# A minibinder against a YybH family protein

The target was a YybH family protein from Microbulbifer. Its binding site combined a helix bearing charged side chains, several loops, and largely hydrophobic residues on nearby strands.

Target sequence: MSTDESAAILAAHRAWLDSLNAMLQGDPAPFAEIYSHSDDASYMSAEGGLRIGWDATWRDWQAQARLAQGGHIEEVERHIILHGDMAVVQFVEKGVVNNAQGIGVELEGRETSVFRREDGQWKIVAHHADALPNWIEVAGTARNA

Starting minibinder, 74 residues: QKLKAFLNYYSLAIEASIALEPYIDDDGRITYSEVKESFEELKKIFAKKGLDADYDDVLDFLKKPFKVVPDDEQ

Folding the sequences together gives this model.
Amino acid sequence: MSTDESAAILAAHRAWLDSLNAMLQGDPAPFAEIYSHSDDASYMSAEGGLRIGWDATWRDWQAQARLAQGGHIEEVERHIILHGDMAVVQFVEKGVVNNAQGIGVELEGRETSVFRREDGQWKIVAHHADALPNWIEVAGTARNA
Amino acid sequence: QKLKAFLNYYSLAIEASIALEPYIDDDGRITYSEVKESFEELKKIFAKKGLDADYDDVLDFLKKPFKVVPDDEQ
Repeated sequence: MSTDESAAILAAHRAWLDSLNAMLQGDPAPFAEIYSHSDDASYMSAEGGLRIGWDATWRDWQAQARLAQGGHIEEVERHIILHGDMAVVQFVEKGVVNNAQGIGVELEGRETSVFRREDGQWKIVAHHADALPNWIEVAGTARNA
Repeated sequence: QKLKAFLNYYSLAIEASIALEPYIDDDGRITYSEVKESFEELKKIFAKKGLDADYDDVLDFLKKPFKVVPDDEQ
């Protein structure tokens, strides 16, 4: 019972990571398969803002893919909370994302995905990413000591 | 103010991309006329981020994430 649910949530979470890396290559399409298309879906990217509803979320993701200059991100740590038809995955990611000049920037981020079971499938209904320190303020200065 | 706009690059670029979506072609191009048509909306986006931008400020910013081209390039 919970083992089958855990495997399904892990697969949905891995699909998030794949969609993120596809978006970094300029392909937003995988995201539409894994995210809830409901009016109560929401999205908060590391760049800021709160998108409410699928349409606003999708437009933001498409804009990110249009601006993407490449990169690759991997998960280094994960925690899963499962309760009924809802699940939460908190994770730490590391990788390299190219800036507007095509220069790779090493990143570490902390993210939370909220999943909801919809018609027998786990969909992301909310996602929140940290604002990264080097994104906001300083190149090359660590703030996580 | 221009330093602050630089530090907010991706946030501004994403909002501008959403606002300019009707104009951006498949190659990421937008014309100078389309930037001018969008200026009042883009000015509001900058203002929400605490930036008082004139037309030249907006245009200079947009040249970073987009290909701004003459009107006779389609």

All structures and binding outcomes here were predicted from models of the interface, not measured.

At the start, binder helix 1 made most of the contacts. Its Tyr9 and Tyr10 met the target around Ala100, while Ala13, Ile14, Ser17 and Ile18 lay along the target stretch from Arg59 to Leu67. Each variant was made from the running best and compared with it, and only improvements were carried forward.

## Helix 1 and the target's Glu47 loop

Y10R, in helix 1, increased predicted affinity and became the running best. Tyr10 had hydrogen-bonded to the backbone of target Asn98 and Ala100. Arginine changed partners, forming a salt bridge with target Glu47 and a hydrogen bond to Gln64. Pairing a long, positive side chain with an acidic loop residue was probably worth more than the bonds given up.

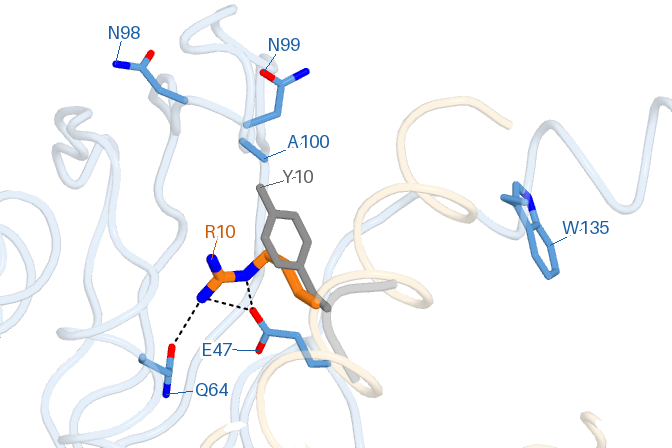
Y10R, with the old side chain gray, the new one orange, and target residues including Glu47, Gln64, Asn98 and Ala100 blue. Only one of the repeated predictions is pictured each time, with dashes for its possible hydrogen bonds; the text goes by what most predictions agree on, which may be fewer bonds.

N8E also raised predicted affinity and was kept. Neither residue at this helix 1 position made steady contact with the target, so the contacts did not explain the gain.

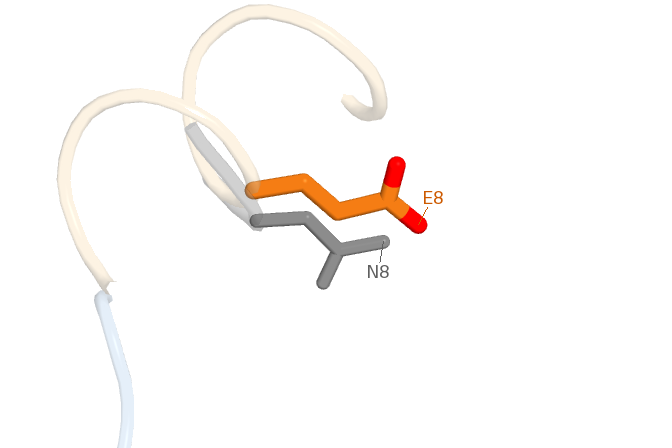
N8E, with no target residue close enough to draw.

With I18K+K36E+P65A, predicted affinity was higher, and all three mutations were carried forward. Ile18 had rested against target Arg59 and Asp60. Lysine preserved that packing, reached Ala63 and added a salt bridge to Asp60. Position 36 in helix 2 had no steady target contact, and position 65 in helix 3 only grazed the surface. Elsewhere, binder Ser17 gained a hydrogen bond to the backbone of target Ala63, while binder Glu15 lost its salt bridge to target Arg51 and sat near the like-charged Asp60. Lys18 was a plausible contributor, but its effect was not isolated.

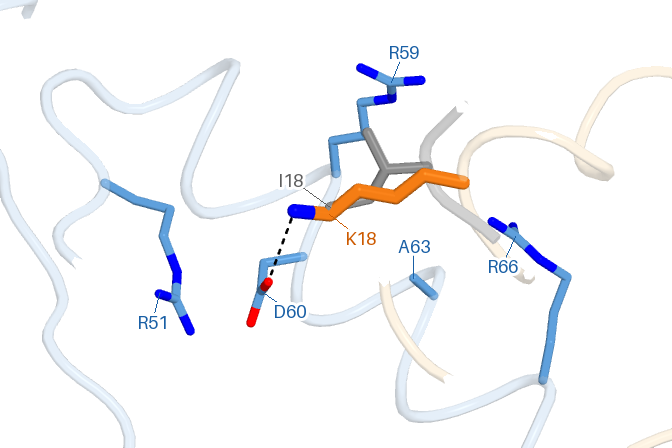
I18K beside target Arg51, Arg59, Asp60, Ala63 and Arg66.

L7Y+I45V increased predicted affinity and became the running best. In helix 1, Leu7 had leaned on target Ala46, whereas the larger tyrosine also covered Glu47, Leu107 and Ala131, spanning loop and strands. Binder Arg10 gained a hydrogen bond to target Gln69, and binder Glu21 a salt bridge to target Arg59. The ring's broader packing likely helped, although Val45, away from the interface in helix 2, may have contributed.

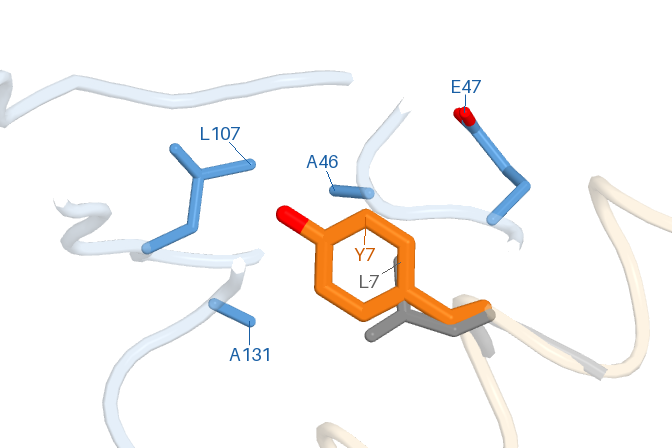
L7Y with target Ala46, Glu47, Leu107 and Ala131.

## The target surface around Arg66 and Leu67

E21D lowered predicted affinity. Aspartate at this helix 1 position retained salt bridges with target Arg59 and Arg66, but lost glutamate's packing against Arg59. Binder Lys64 also lost contact with target Ala100. Charge alone therefore seemed insufficient, with glutamate's extra methylene supplying useful reach and packing.

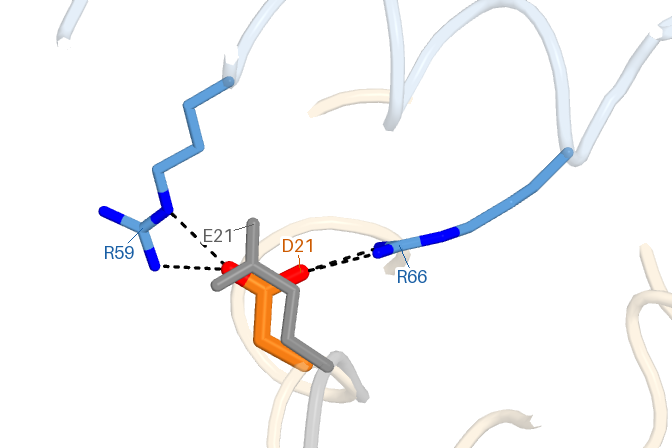
E21D with target Arg59 and Arg66.

Predicted affinity decreased with A65G, in helix 3. In the running best, the backbone of Ala65 hydrogen-bonded to that of target Ala68. Glycine lost this bond and merely brushed target Leu67 and Ala100. Despite new contacts elsewhere, binder Tyr9 and Lys64 also came away from Ala100. Glycine's flexibility may have loosened this segment, showing how a side chain can matter even to a backbone contact.

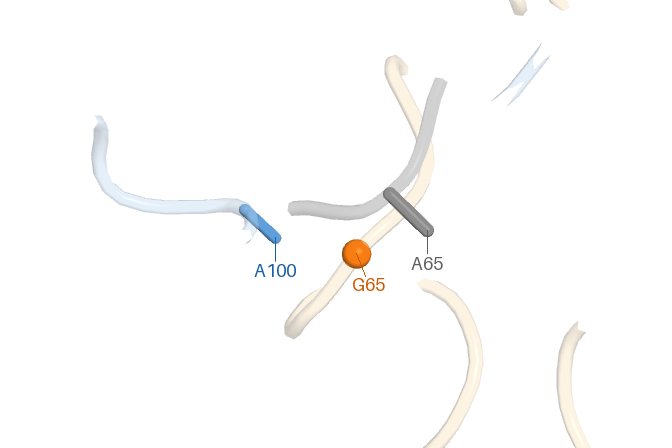
A65G near target Ala100.

S17P sharply decreased predicted affinity. Ser17, in helix 1, had nestled against target Ala63 and hydrogen-bonded to its backbone and to Arg66. The variant could not be placed reliably on the target, leaving its contacts unknown. Proline lacks both serine's hydroxyl and a backbone amide hydrogen, so it probably removed interface bonds while distorting the helix.

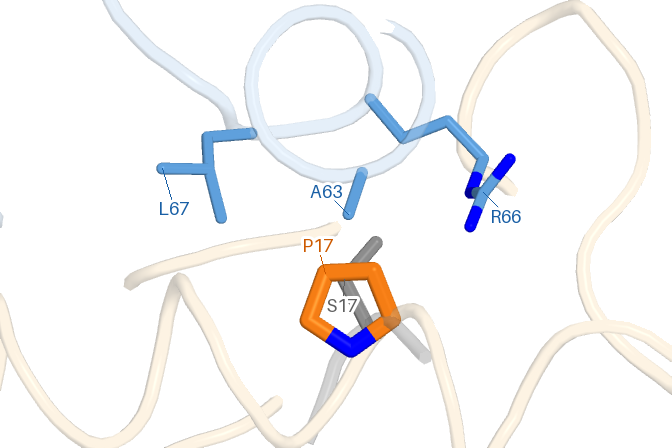
S17P laid onto the earlier design's pose, with target Ala63, Arg66 and Leu67.

For S11H+A13Y, predicted affinity was far lower. Both original helix 1 residues were small: Ser11 had skimmed target Glu47, and Ala13 had sat against target Leu67. No dependable bound arrangement emerged with the larger rings. Crowding was a reasonable explanation, though either mutation could have been responsible.

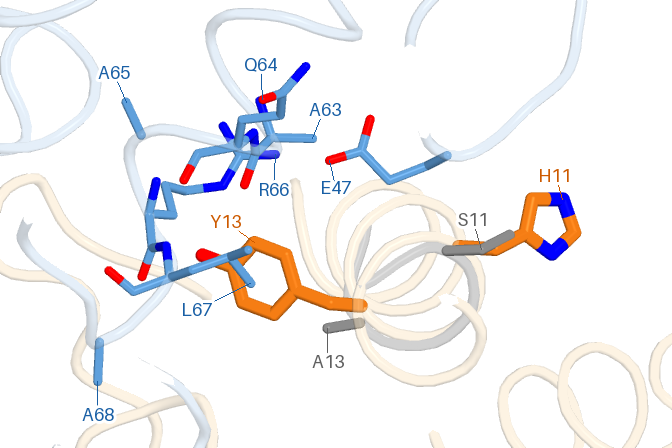
S11H+A13Y laid onto the earlier design's pose, with target Glu47 and Ala63 through Ala68.

S17E made predicted affinity much lower, and the binder's placement was uncertain. Glutamate might seem a natural partner for target Arg66, but serine had fitted close against the backbone of Ala63. Taken with the proline result, this suggested a need for a small hydrogen-bond donor at position 17.

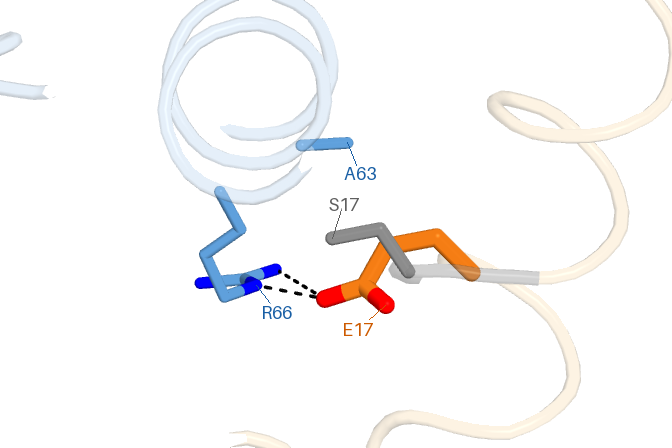
S17E with target Ala63 and Arg66.

## The two ends of helix 1

K2L+D57E increased predicted affinity, and both mutations joined the running best. Position 2 in helix 1 and position 57 in helix 3 had no steady target contacts before or after. An effect on the binder's own helices was possible, but the interface offered no explanation.

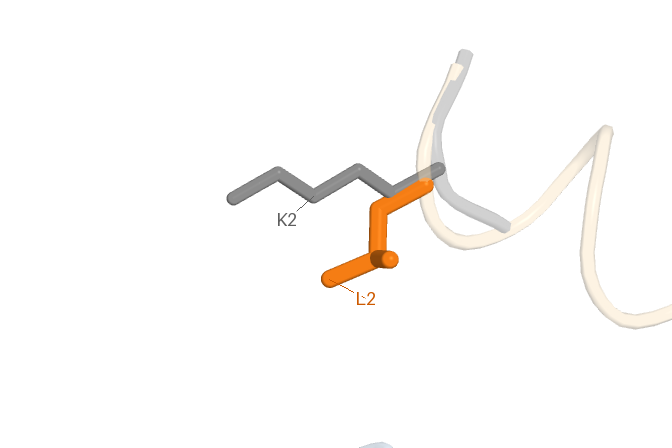
K2L, with no target residue near enough to be shown.

L3V+Y7R caused a large decrease in predicted affinity. Arg7 formed a salt bridge with target Asp130 and a hydrogen bond to the backbone of Ala46, but gave up tyrosine's packing against Leu107 and Ala131. Leu3 had lightly touched the target's strands and adjoining loop, whereas Val3 grazed only Pro133. The new polar bonds apparently could not replace the lost hydrophobic coverage, although the two mutations were not separated.

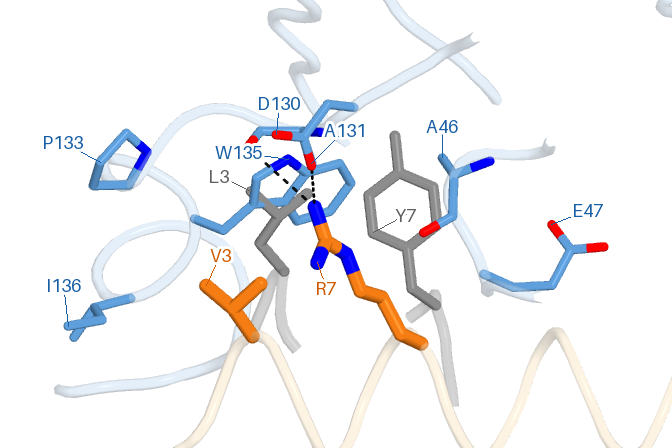
L3V+Y7R with target residues including Ala46, Glu47, Asp130, Ala131 and Pro133.

Predicted affinity fell steeply with E21F. Glu21 had lain against target Arg59 and formed a salt bridge with it, and the variant yielded no trustworthy model of the complex. A bulky, neutral ring probably made a poor substitute for a flexible acid beside the target's arginines.

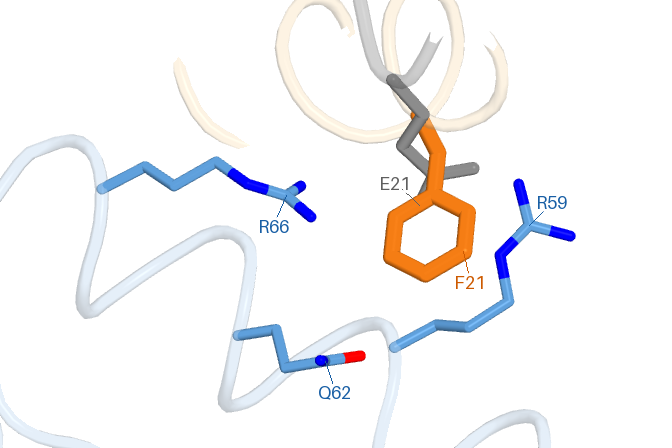
E21F with target Arg59, Gln62 and Arg66.

K18R+D27I+K64L had far lower predicted affinity. Arginine kept the positive charge at position 18, yet lost the salt bridge to target Asp60 and lay near target Arg51 and Arg59. Ile27, in a binder loop, still brushed target Arg66, and Leu64, in helix 3, still met target Ala100. Exchanging attraction for repulsion at position 18 was the most visible possible cause, though the other mutations could have shared in the loss.

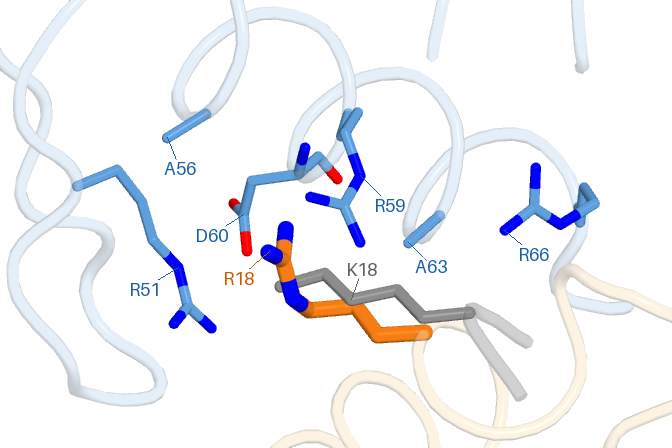
K18R with target residues including Arg51, Arg59 and Asp60.

E21P greatly decreased predicted affinity. Proline rested against target Arg66, but the packing and salt bridge with Arg59 were gone, and the helix may also have been strained. Together, the aspartate, phenylalanine and proline variants suggested that position 21 benefited from both glutamate's charge and its length.

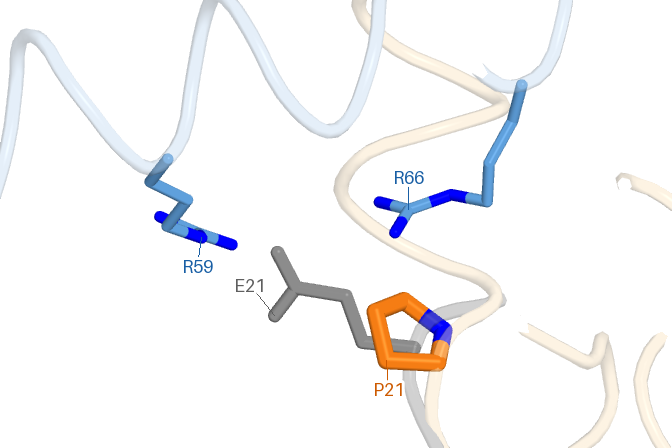
E21P with target Arg59 and Arg66.

## The rim of the interface

With Y9V, predicted affinity was much lower. Tyr9 had reached from helix 1 to target Ala100, while the shorter valine made no steady contact. The hydrogen bonds from binder Arg10 to target Gln69 and from binder Ala65 to target Ala68 also disappeared, as did binder Phe66's packing against target Arg66. The ring may thus have braced neighbouring parts of the interface.

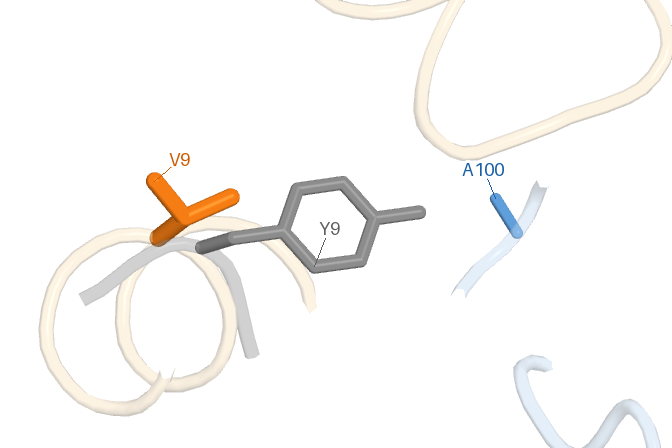
Y9V near target Ala100.

D25P, in a binder loop, lowered predicted affinity considerably. Both residues made only glancing contact with target Arg66, and the unfavorable approach of binder Glu15 to target Asp60 actually disappeared. The contacts did not explain the loss, though proline may have restricted the loop's shape.

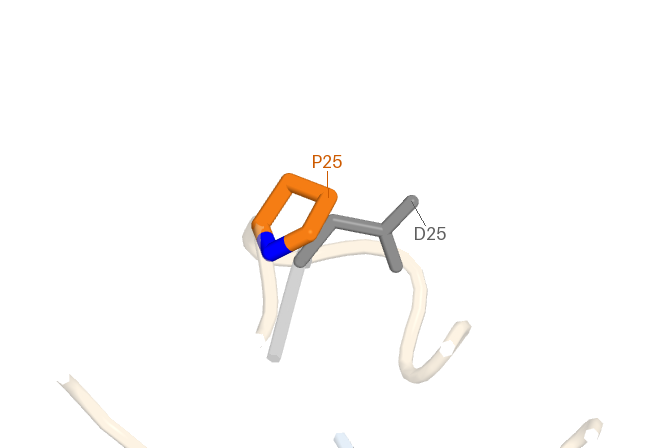
D25P, with no target residue close enough to draw.

Q1Y+L3M+F66L strongly decreased predicted affinity. At the binder's N terminus, Tyr1 traded a faint contact with target Glu137 for one with Asn134, and Met3 settled against target Leu107. In a binder loop, Leu66 met target Arg66 and Leu67 as Phe66 had. However, binder Arg10 and Ala65 lost their hydrogen bonds to target Gln69 and Ala68, suggesting a shift in fit that could not be assigned to one mutation.

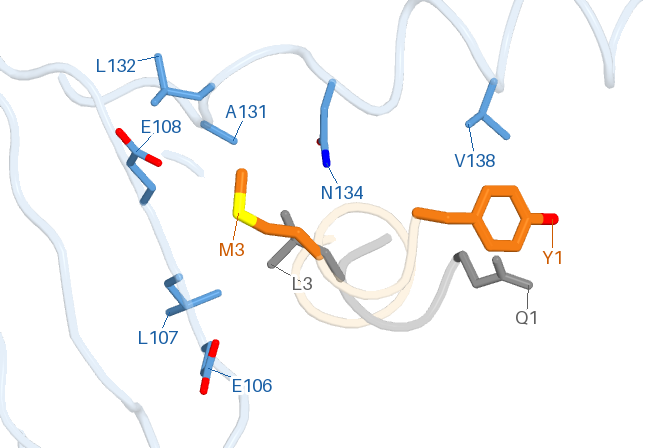
Q1Y+L3M with target residues including Leu107, Ala131 and Asn134.

## The interface as a whole

The overall best design carried K2L+L7Y+N8E+Y10R+I18K+K36E+I45V+D57E+P65A. Its predicted affinity was far higher than that of the starting design, and its interface was modelled with confidence.

Final sequence: QLLKAFYEYRSLAIEASKALEPYIDDDGRITYSEVEESFEELKKVFAKKGLDADYDEVLDFLKKAFKVVPDDEQ

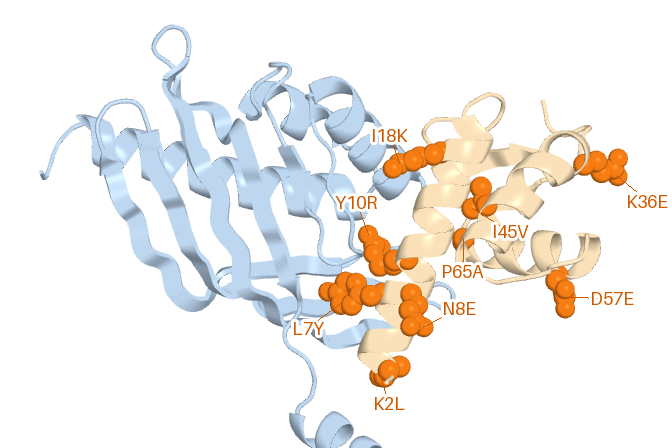
The final complex, with the target pale blue, the binder pale orange, and side chains that differ from the start as orange spheres.

The predictions favored a binder helix with aromatic residues toward one end and well-placed charges along its length. Phe6 and Tyr7 covered the target's hydrophobic strand residues, including Val97, Val105, Leu107 and Ala131, while Tyr9 reached target Ala100. Binder Arg10, Lys18 and Glu21 paired with target Glu47, Asp60 and Arg59, respectively. Between them, small Ala13 and hydrophobic Ile14 met target Leu67, and Ser17 supplied close hydrogen bonds to target Ala63 and Arg66. Binder Ala65 and Phe66 supported the rim through backbone bonding and packing.

The predictions disfavored proline at binder positions 17, 21 and 25, glycine at 65, valine at 9, glutamate at 17 and phenylalanine at 21. Combined mutations also cautioned, less conclusively, against enlarging positions 11 and 13 or putting arginine at 7 or 18. Even aspartate for Glu21 lowered predicted affinity, so this target appeared to need side chains matched to it in length and shape as well as charge.